Let's start with the patch of target surface that our binder covers. The target is WrbA, a multimeric flavodoxin from Deinococcus, and what we have may be one domain of it. At the centre are the first residues of the chain, a methionine and two histidines. Beside them runs a helix that offers an aspartate alongside valine, leucine and alanine. Polar strand residues and loops complete the patch.

The binder is a nanobody. Its structures, and every change in binding I describe, are computed by a structure prediction model; nothing here has been measured in the lab.

Target, WrbA: MHHVLFLVASARQDGNTEQIARLTAQGLPEGTGTSWVRLRDYPLPPFEDQRHTTDVYPWPEGAAETLLDVTLAASDIAFVAPVYWYSVPTDLKRYLDEWSAWLRVPGLQFKEQMQDKHFWTIANSAGKPEHAQPMLESLRLCAHYFGARVMGELLGNGSKPGDALNDPAVSAAAQRFFRTHLPAAEAREG
Starting nanobody: EVQLVESGGGLVQPGGSLRLSCAASGGTIRHQLMGWFRQAPGKEREFVAAIVPVLGDTAYADSVKGRFTISADNSKNTAYLQMNSLKPEDTAVYYCAKIRTPSRIDWGQGTLVTVSS

Backbone model:
């Protein structure tokens, strides 16, 4: 049984990436659970690196605790992110930075709990497909660190709301996305 | 290390109700995907229901939708399965589970539910 966490980092004015993600969710097997979390609705404090002071982080509170809890409860994590300047959006980067604190919470064993999770990326770039590769590679490296598996990556190419879904190839790929096991292109060669 | 202990199984007539409990120890259920599976005699273990306790998001097998309800009480570190309108086909050993991935599931010991006249 799978439970998919959709981590939505899209700005509201860029509807394409979230629209693609919602179409992919329609292709999920019956009985698959989903949670939809818009990172902007869970504001994180500025990350503070305390490795050279306390080297111990307290159990997260508030928004960070909720994000930790849903992260650990999911079997599958789907990053829903437009490409901004060849990289992840600010809200996704803040979430990823918080993983550094979660790795150092006594008793949490965050790295062990992330092991063997499935990572999925649903991205959108108005530019050339090559412009998305640095963001995709950074997320693959995150998966490798934890021993998680990169299961699939979907890249749309729309600039205006609705543009990505008007591409029949993107729409068809989205409908099959979770049902299609992505072979040979995943980070497992590493 | 989370340990799971099921309770609440028993003999019940068709149309009756039971509530199963899954008490967890050694860790909180708040950030765990918690589930119930069942195994009827001579059959494969099958998914019944799952919950994300922090958000309350749930999923159900089609065979139990509308009849079974999964819930969680974070303060008691316990997940529940309310089973209504029970049928003979629901007869099985019911297992509580912590689901980390589809291939990494931690099981309880099971509790027997028998639905018979």
């Amino acid at each position: 049984m799978h439970h998919v966490l959709f981590l939505v980092a899209s700005a509201r004015q860029d509807g394409n990436t979230e629209q693609i993600a919602r179409l992919t969710a329609q292709g999920l097997p019956e009985g698959t659970g989903t949670s939809w979390v818009r990172l902007r609705d869970y504001p994180l404090p500025p990350f503070e690196d305390q490795r050279h002071t306390t080297d111990v982080y307290p159990w997260p509170e508030g928004a960070a605790e909720t994000l930790l809890d849903v992260t650990l409860a999911a079997s599958d994590i789907a990053f829903v992110a437009p490409v901004y300047w060849y990289s992840v959006p600010t809200d996704l980067k803040r979430y990823l930075d918080e993983w550094s604190a979660w790795l150092r919470v006594p008793g949490l064993q965050f790295k062990e709990q992330m092991q063997d999770k499935h990572f999925w990326t649903i991205a959108n770039s108005a530019g050339k497909p090559e412009h998305a590769q640095p963001m995709l590679e950074s997320l693959r490296l995150c998966a490798h660190y934890f021993g998680a598996r990169v299961m699939g990556e979907l890249l749309g190419n729309g600039s205006k709301p609705g543009d990505a879904l008007n591409d029949p190839a993107v729409s068809a790929a989205a409908q099959r996305f979770f049902r299609t096991h992505l072979p040979a292109a995943e980070a497992r060669e590493g | 290390e989370v340990q799971l202990v099921e309770s609440g199984g028993g003999l019940v007539q068709p149309g009756g109700s039971l509530r199963l409990s899954c008490a967890a120890s050694g860790g909180t259920i708040r950030h765990q995907l918690m589930g119930w599976f069942r195994q009827a005699p001579g059959k494969e273990r099958e998914f019944v229901a799952a919950i994300v306790p922090v958000l309350g998001d749930t999923a159900y097998a089609d065979s139990v939708k509308g009849r079974f309800t999964i819930s969680a009480d974070n303060s008691k570190n316990t997940a529940y399965l309310q089973m209504n309108s029970l049928k003979p086909e629901d007869t099985a050993v019911y297992y509580c589970a912590k689901i980390r991935t589809p291939s990494r599931i931690d099981w309880g010991q099971g509790t027997l539910v028998t639905v018979s006249s």

Numbering is sequential along each chain, not an antibody scheme. In the starting pose, the binder's CDR1 brings R30 to the target's E65 and D69 as a salt bridge, with H31 and L33 close by. In CDR2, V52, V54 and L55 lie against the helix, and D57 hydrogen-bonds to the target's S35. In CDR3, P102 touches H2 and R104 pairs with D116. Each substitution is made on the working design, which is replaced only when a variant is predicted to do better.

## Design 1: H31Q/L33E

From what the model says, H31Q/L33E likely diminishes binding, and by a lot. In the starting design, H31 rests on the target's W59, D69 and L72 and shares a backbone hydrogen bond with A73, while L33 sits against H3 and A73. The variant gets no reliable pose, so its new contacts can't be read. E33 puts a charge where a nonpolar side chain sat, which may hurt, but the pair can't be separated. The starting design remains the working design.

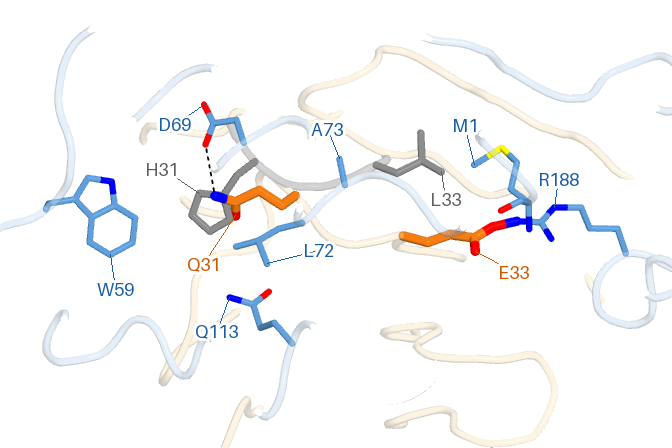
Close-up of H31Q/L33E, old side chains gray and new ones orange, with target residues including W59, D69, L72 and A73 in blue. The close-ups each come from a single predicted structure, whose polar contacts are dashed; the description keeps to bonds found in a majority of the models.

## Design 2: L33V

Entry type: variant. Change: L33V. Verdict: predicted to be strongly destabilizing for binding. This is the same CDR1 position, where L33 covers the target's H3 and A73. Again the model finds no dependable placement. Valine is still nonpolar but smaller, so it probably fills this spot less well. The working design is unchanged.

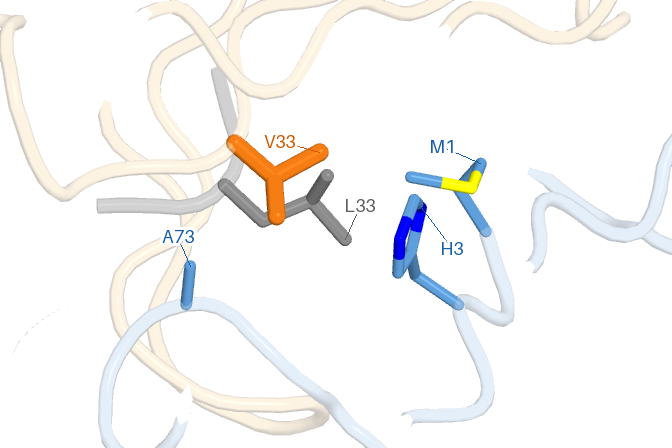
Close-up of L33V beside the target's M1, H3 and A73.

## Design 3: V52L

Once V52L is considered, binding is expected to increase clearly relative to the working design. V52, in CDR2, touches the target's H3 and A73; L52 touches V70 and A73. Elsewhere, F47 gains G31, while R30 loses its packing on D69 and H31 loses both W59 and the backbone bond to A73. The larger nonpolar side chain likely suits the V70 and A73 surface. V52L is carried forward.

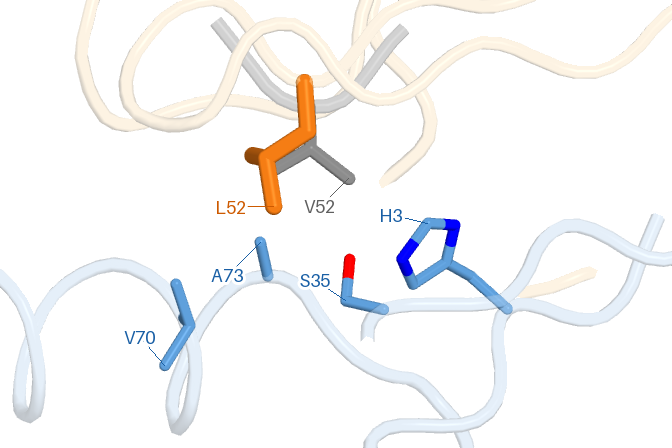
Close-up of V52L with the target's H3, S35, V70 and A73.

## Design 4: D57N

With D57N, the predicted affinity of the binder for the target falls steeply. D57, in CDR2, hydrogen-bonds to the target's S35 and packs against it. N57 has no trustworthy pose to compare. Asparagine is close in size and still polar, but it lacks the negative charge, so the charge may matter here; the contacts don't show how. We keep the working design with L52.

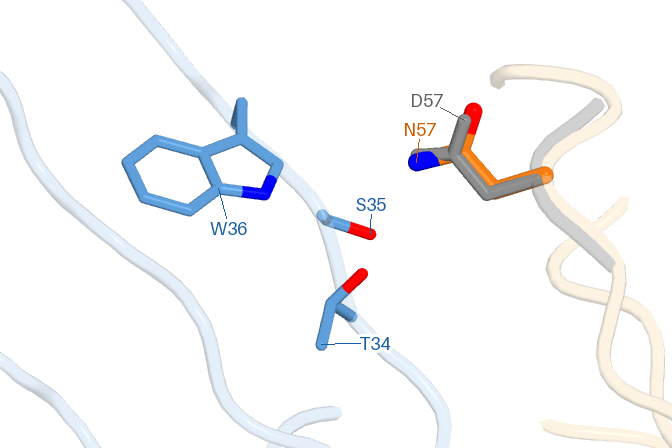
Close-up of D57N, laid onto the earlier design's pose, near the target's T34, S35 and W36.

## Design 5: P102T

The P102T variant is predicted to engage the target less strongly than the working design does, a plain loss rather than a collapse. P102, in CDR3, now touches the target's M1, H2 and S75. T102 keeps only H2. The narrower contact accompanies the loss, but doesn't establish its cause. The working design stands.

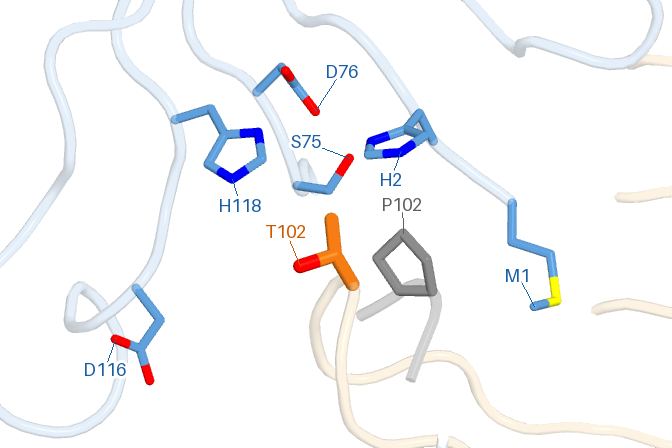
Close-up of P102T with target residues including M1, H2 and S75.

## Design 6: P102K

With P102K introduced, the predicted affinity holds about steady. K102 gives up M1, H2 and S75 and forms a salt bridge with the target's E186. Around it, L33 and I99 gain contact with H2, while L33 and F47 lose M1. The new charge pair may offset what was lost. With no predicted gain, P102 stays.

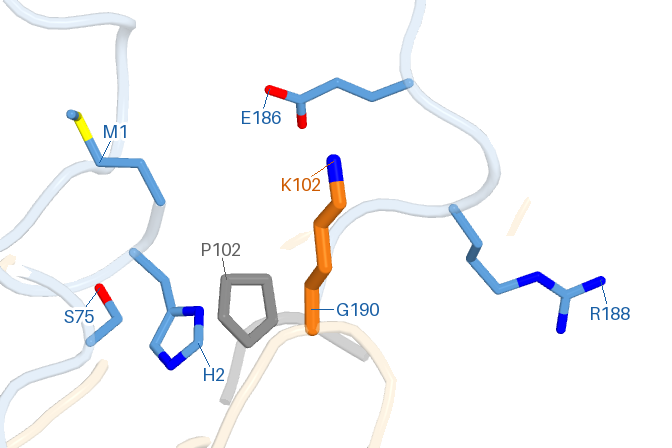
Close-up of P102K with target residues including M1, H2, S75 and E186.

## Design 7: L33R/D57G

From what the model says, L33R/D57G likely diminishes binding, again by a large margin. In the working design, L33 lies on the target's M1 and H3, and D57 holds its hydrogen bond to S35. Neither new residue gets a reliable pose. Glycine has no side chain to replace that bond, and arginine brings charge to a nonpolar contact; either could be costly, and this pair can't say which. The working design is kept.

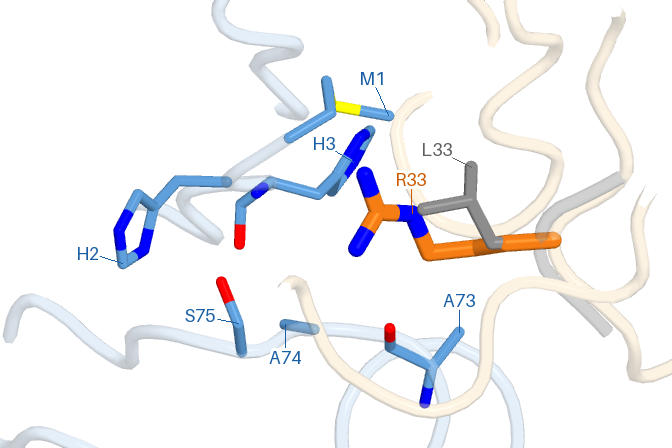
Close-up of the L33R part of the pair, laid onto the earlier design's pose, near the target's M1, H2, H3 and A73.

## Design 8: V54G

Entry type: variant. Change: V54G. Verdict: predicted to be strongly destabilizing for binding. V54, in CDR2, packs against the target's D69. The variant has no pose we can rely on. Glycine removes the whole side chain, so the likely problem is simply that nothing is left to fill the space. V54 remains.

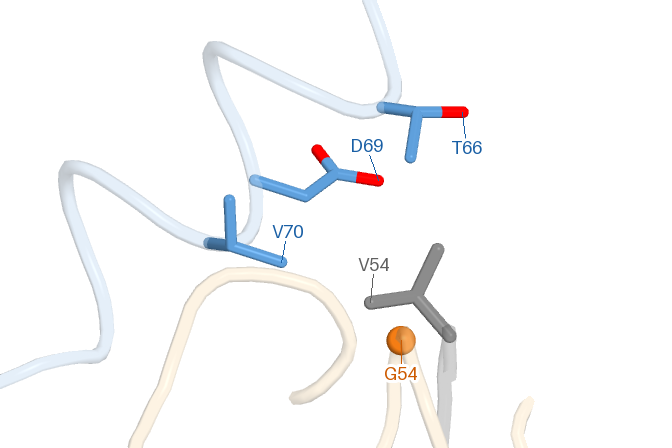
Close-up of V54G with the target's T66, D69 and V70.

## Design 9: H31R

Once H31R is considered, binding is expected to increase clearly relative to the working design. H31 was hydrogen-bonding to the target's D69 and packing on it. R31 makes a salt bridge with D69 and also reaches W59, while neighbouring R30 loses its salt bridge to E65. A longer, positively charged side chain plausibly suits a spot with an acid beside an aromatic. H31R is carried forward, joining L52.

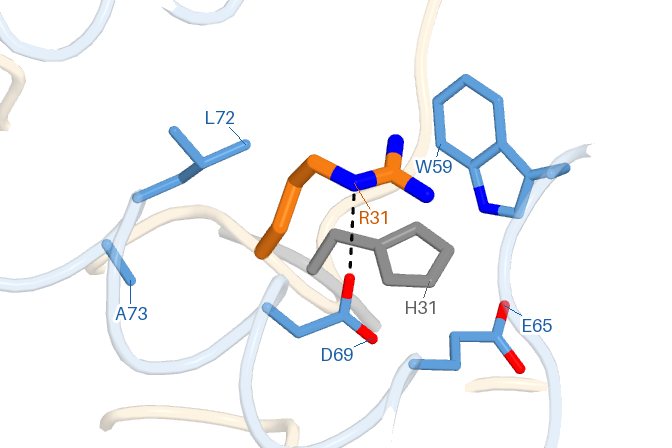
Close-up of H31R with target residues including W59, E65 and D69.

## Design 10: K98R/I99G

With K98R/I99G, the predicted affinity of the binder for the target rises by a large margin. The direct contacts in CDR3 are modest: K98 had no steady partner and R98 only grazes the target's M1, while I99 grazed M1 and G99 grazes M1 and A73. Nearby, R31 gains L72, L33 gains H2 and F37 gains M1, though F47 loses M1. The smaller glycine may let neighbours settle better, but the two substitutions can't be credited separately. Both are carried forward.

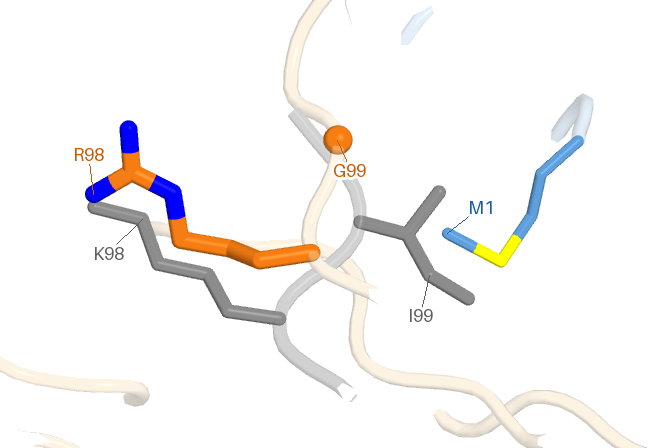
Close-up of K98R/I99G beside the target's M1.

## Design 11: R31Y

The R31Y variant is predicted to engage the target far less strongly than the working design does. R31 packs on the target's W59, D69 and L72 and forms a salt bridge with D69. Y31 yields no dependable pose. Tyrosine is large and aromatic but carries no positive charge to pair with D69, which is the likely weakness. R31 stays.

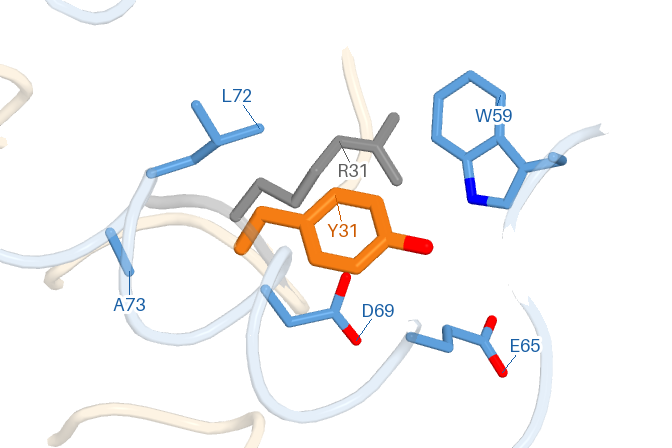
Close-up of R31Y with target residues including W59, D69 and L72.

## Design 12: R30H

With R30H introduced, the predicted affinity falls, plainly but not drastically. R30 forms a salt bridge with the target's D69; H30 hydrogen-bonds to D69 and packs on it instead. R31 also loses L72, and A59 loses G31. Histidine is usually mostly uncharged at neutral pH, so it is probably a weaker partner for an acid. R30 stays.

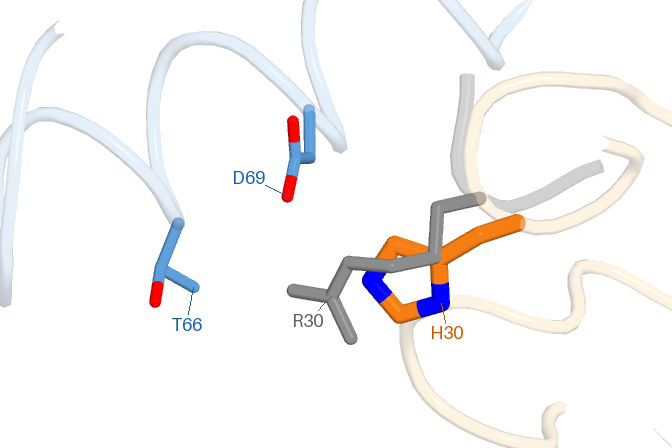
Close-up of R30H with the target's T66 and D69.

## Design 13: R30I/L33F

From what the model says, R30I/L33F likely has little or no effect on binding. I30 packs on the target's D69 but gives up the salt bridge. F33 keeps M1, H2 and H3 and adds A74 and S75. Contacts from A50 to M1, A59 to G31 and D62 to E30 disappear. The broader reach of phenylalanine may compensate for the lost charge pair, though the two weren't tried apart. The working design is unchanged.

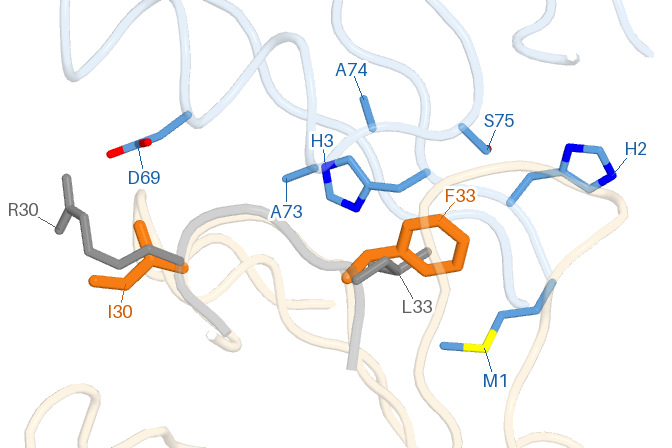
Close-up of R30I/L33F with target residues including M1, H2, H3, D69 and A74.

## Design 14: L52Q/T101H

Entry type: variant. Change: L52Q/T101H. Verdict: predicted to be destabilizing for binding, by a plain margin. Q52 still touches the target's H3 and A73, as L52 did. T101 packed on D116, which H101 only grazes. L33 loses H2, P102 loses H118, and R100 loses its backbone hydrogen bond to K117. A polar glutamine is probably less at home against A73, but the histidine could equally be responsible. L52 and T101 remain.

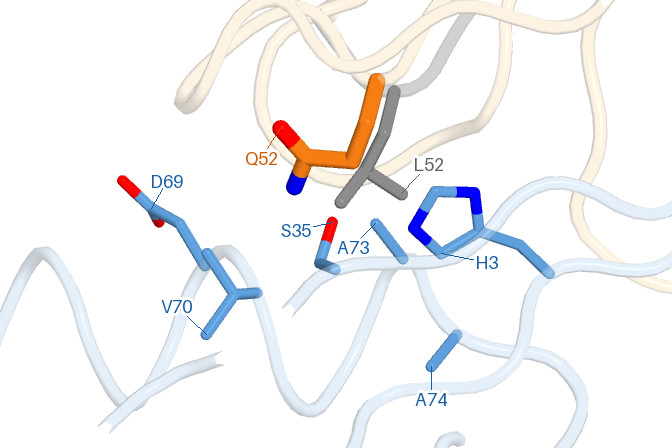
Close-up of the L52Q part of the pair with target residues including H3, V70 and A73.

## Design 15: R30Y/R31N

Once R30Y/R31N is considered, binding is expected to decrease sharply relative to the working design. Y30 packs on the target's D69, and N31 hydrogen-bonds to it and packs on it, but both salt bridges are gone, along with R31's contacts to W59 and L72. A50 also loses M1, and A59 loses G31. Removing two positive charges beside an acid is the likely reason, with no way to divide the blame. Both arginines stay.

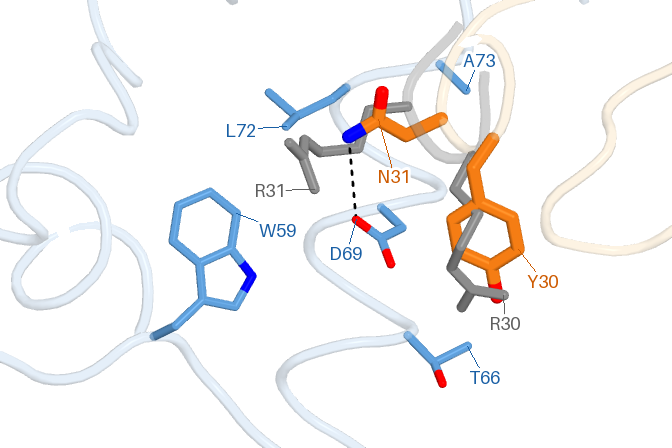
Close-up of R30Y/R31N with target residues including W59, D69 and L72.

## Design 16: P102A

With P102A, the predicted affinity of the binder for the target stays about where it was. P102 touches the target's H2, S75 and H118; A102 keeps only H2, and L33 loses its own contact with H2. Those losses carry no clear predicted cost, and the contacts don't explain why. P102 is kept.

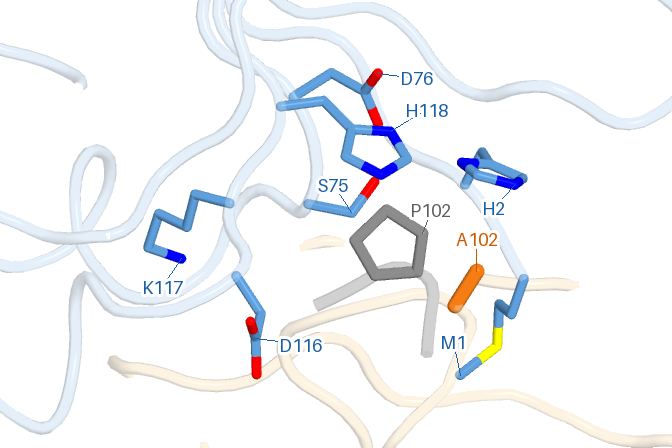
Close-up of P102A with target residues including H2, S75 and H118.

## What this surface asks for

The best design overall is the one from K98R/I99G. It is the starting nanobody with H31R, V52L, K98R and I99G, and it is predicted to bind far better than the start, with a confidently modelled interface.

Final nanobody: EVQLVESGGGLVQPGGSLRLSCAASGGTIRRQLMGWFRQAPGKEREFVAAILPVLGDTAYADSVKGRFTISADNSKNTAYLQMNSLKPEDTAVYYCARGRTPSRIDWGQGTLVTVSS

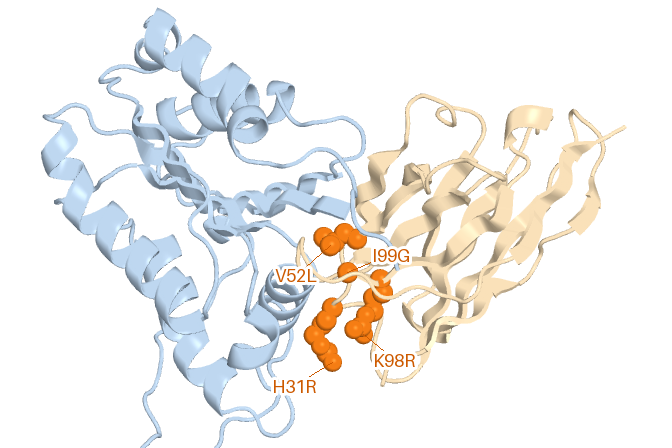
The whole final complex, target pale blue and binder pale orange, with the side chains that differ from the start as orange spheres.

What do the predictions favor? First, positive charge facing the target's D69. Position 31 carries much of this: arginine improves on histidine, and tyrosine is much worse. Position 30 also prefers arginine to histidine, though isoleucine was tolerated alongside L33F.

Second, a sizeable nonpolar side chain at position 33, over M1, H2 and H3. Leucine works and valine falls short. Phenylalanine may work too, but was seen only with R30I. Charged residues there did badly, though only in pairs.

Third, a nonpolar CDR2 against the helix: leucine at 52 and valine at 54, where glycine is strongly disfavored. Glutamine at 52 looks unpromising, with the doubt that T101H came with it.

Fourth, aspartate at position 57, beside the target's S35. Even the close substitute asparagine is predicted to cost a great deal.

Position 102 is more forgiving: proline, lysine and alanine come out about level, while threonine is worse for reasons the contacts don't settle. Arginine at 98 with glycine at 99 is favored as a pair, and is best kept as one until each is tried alone.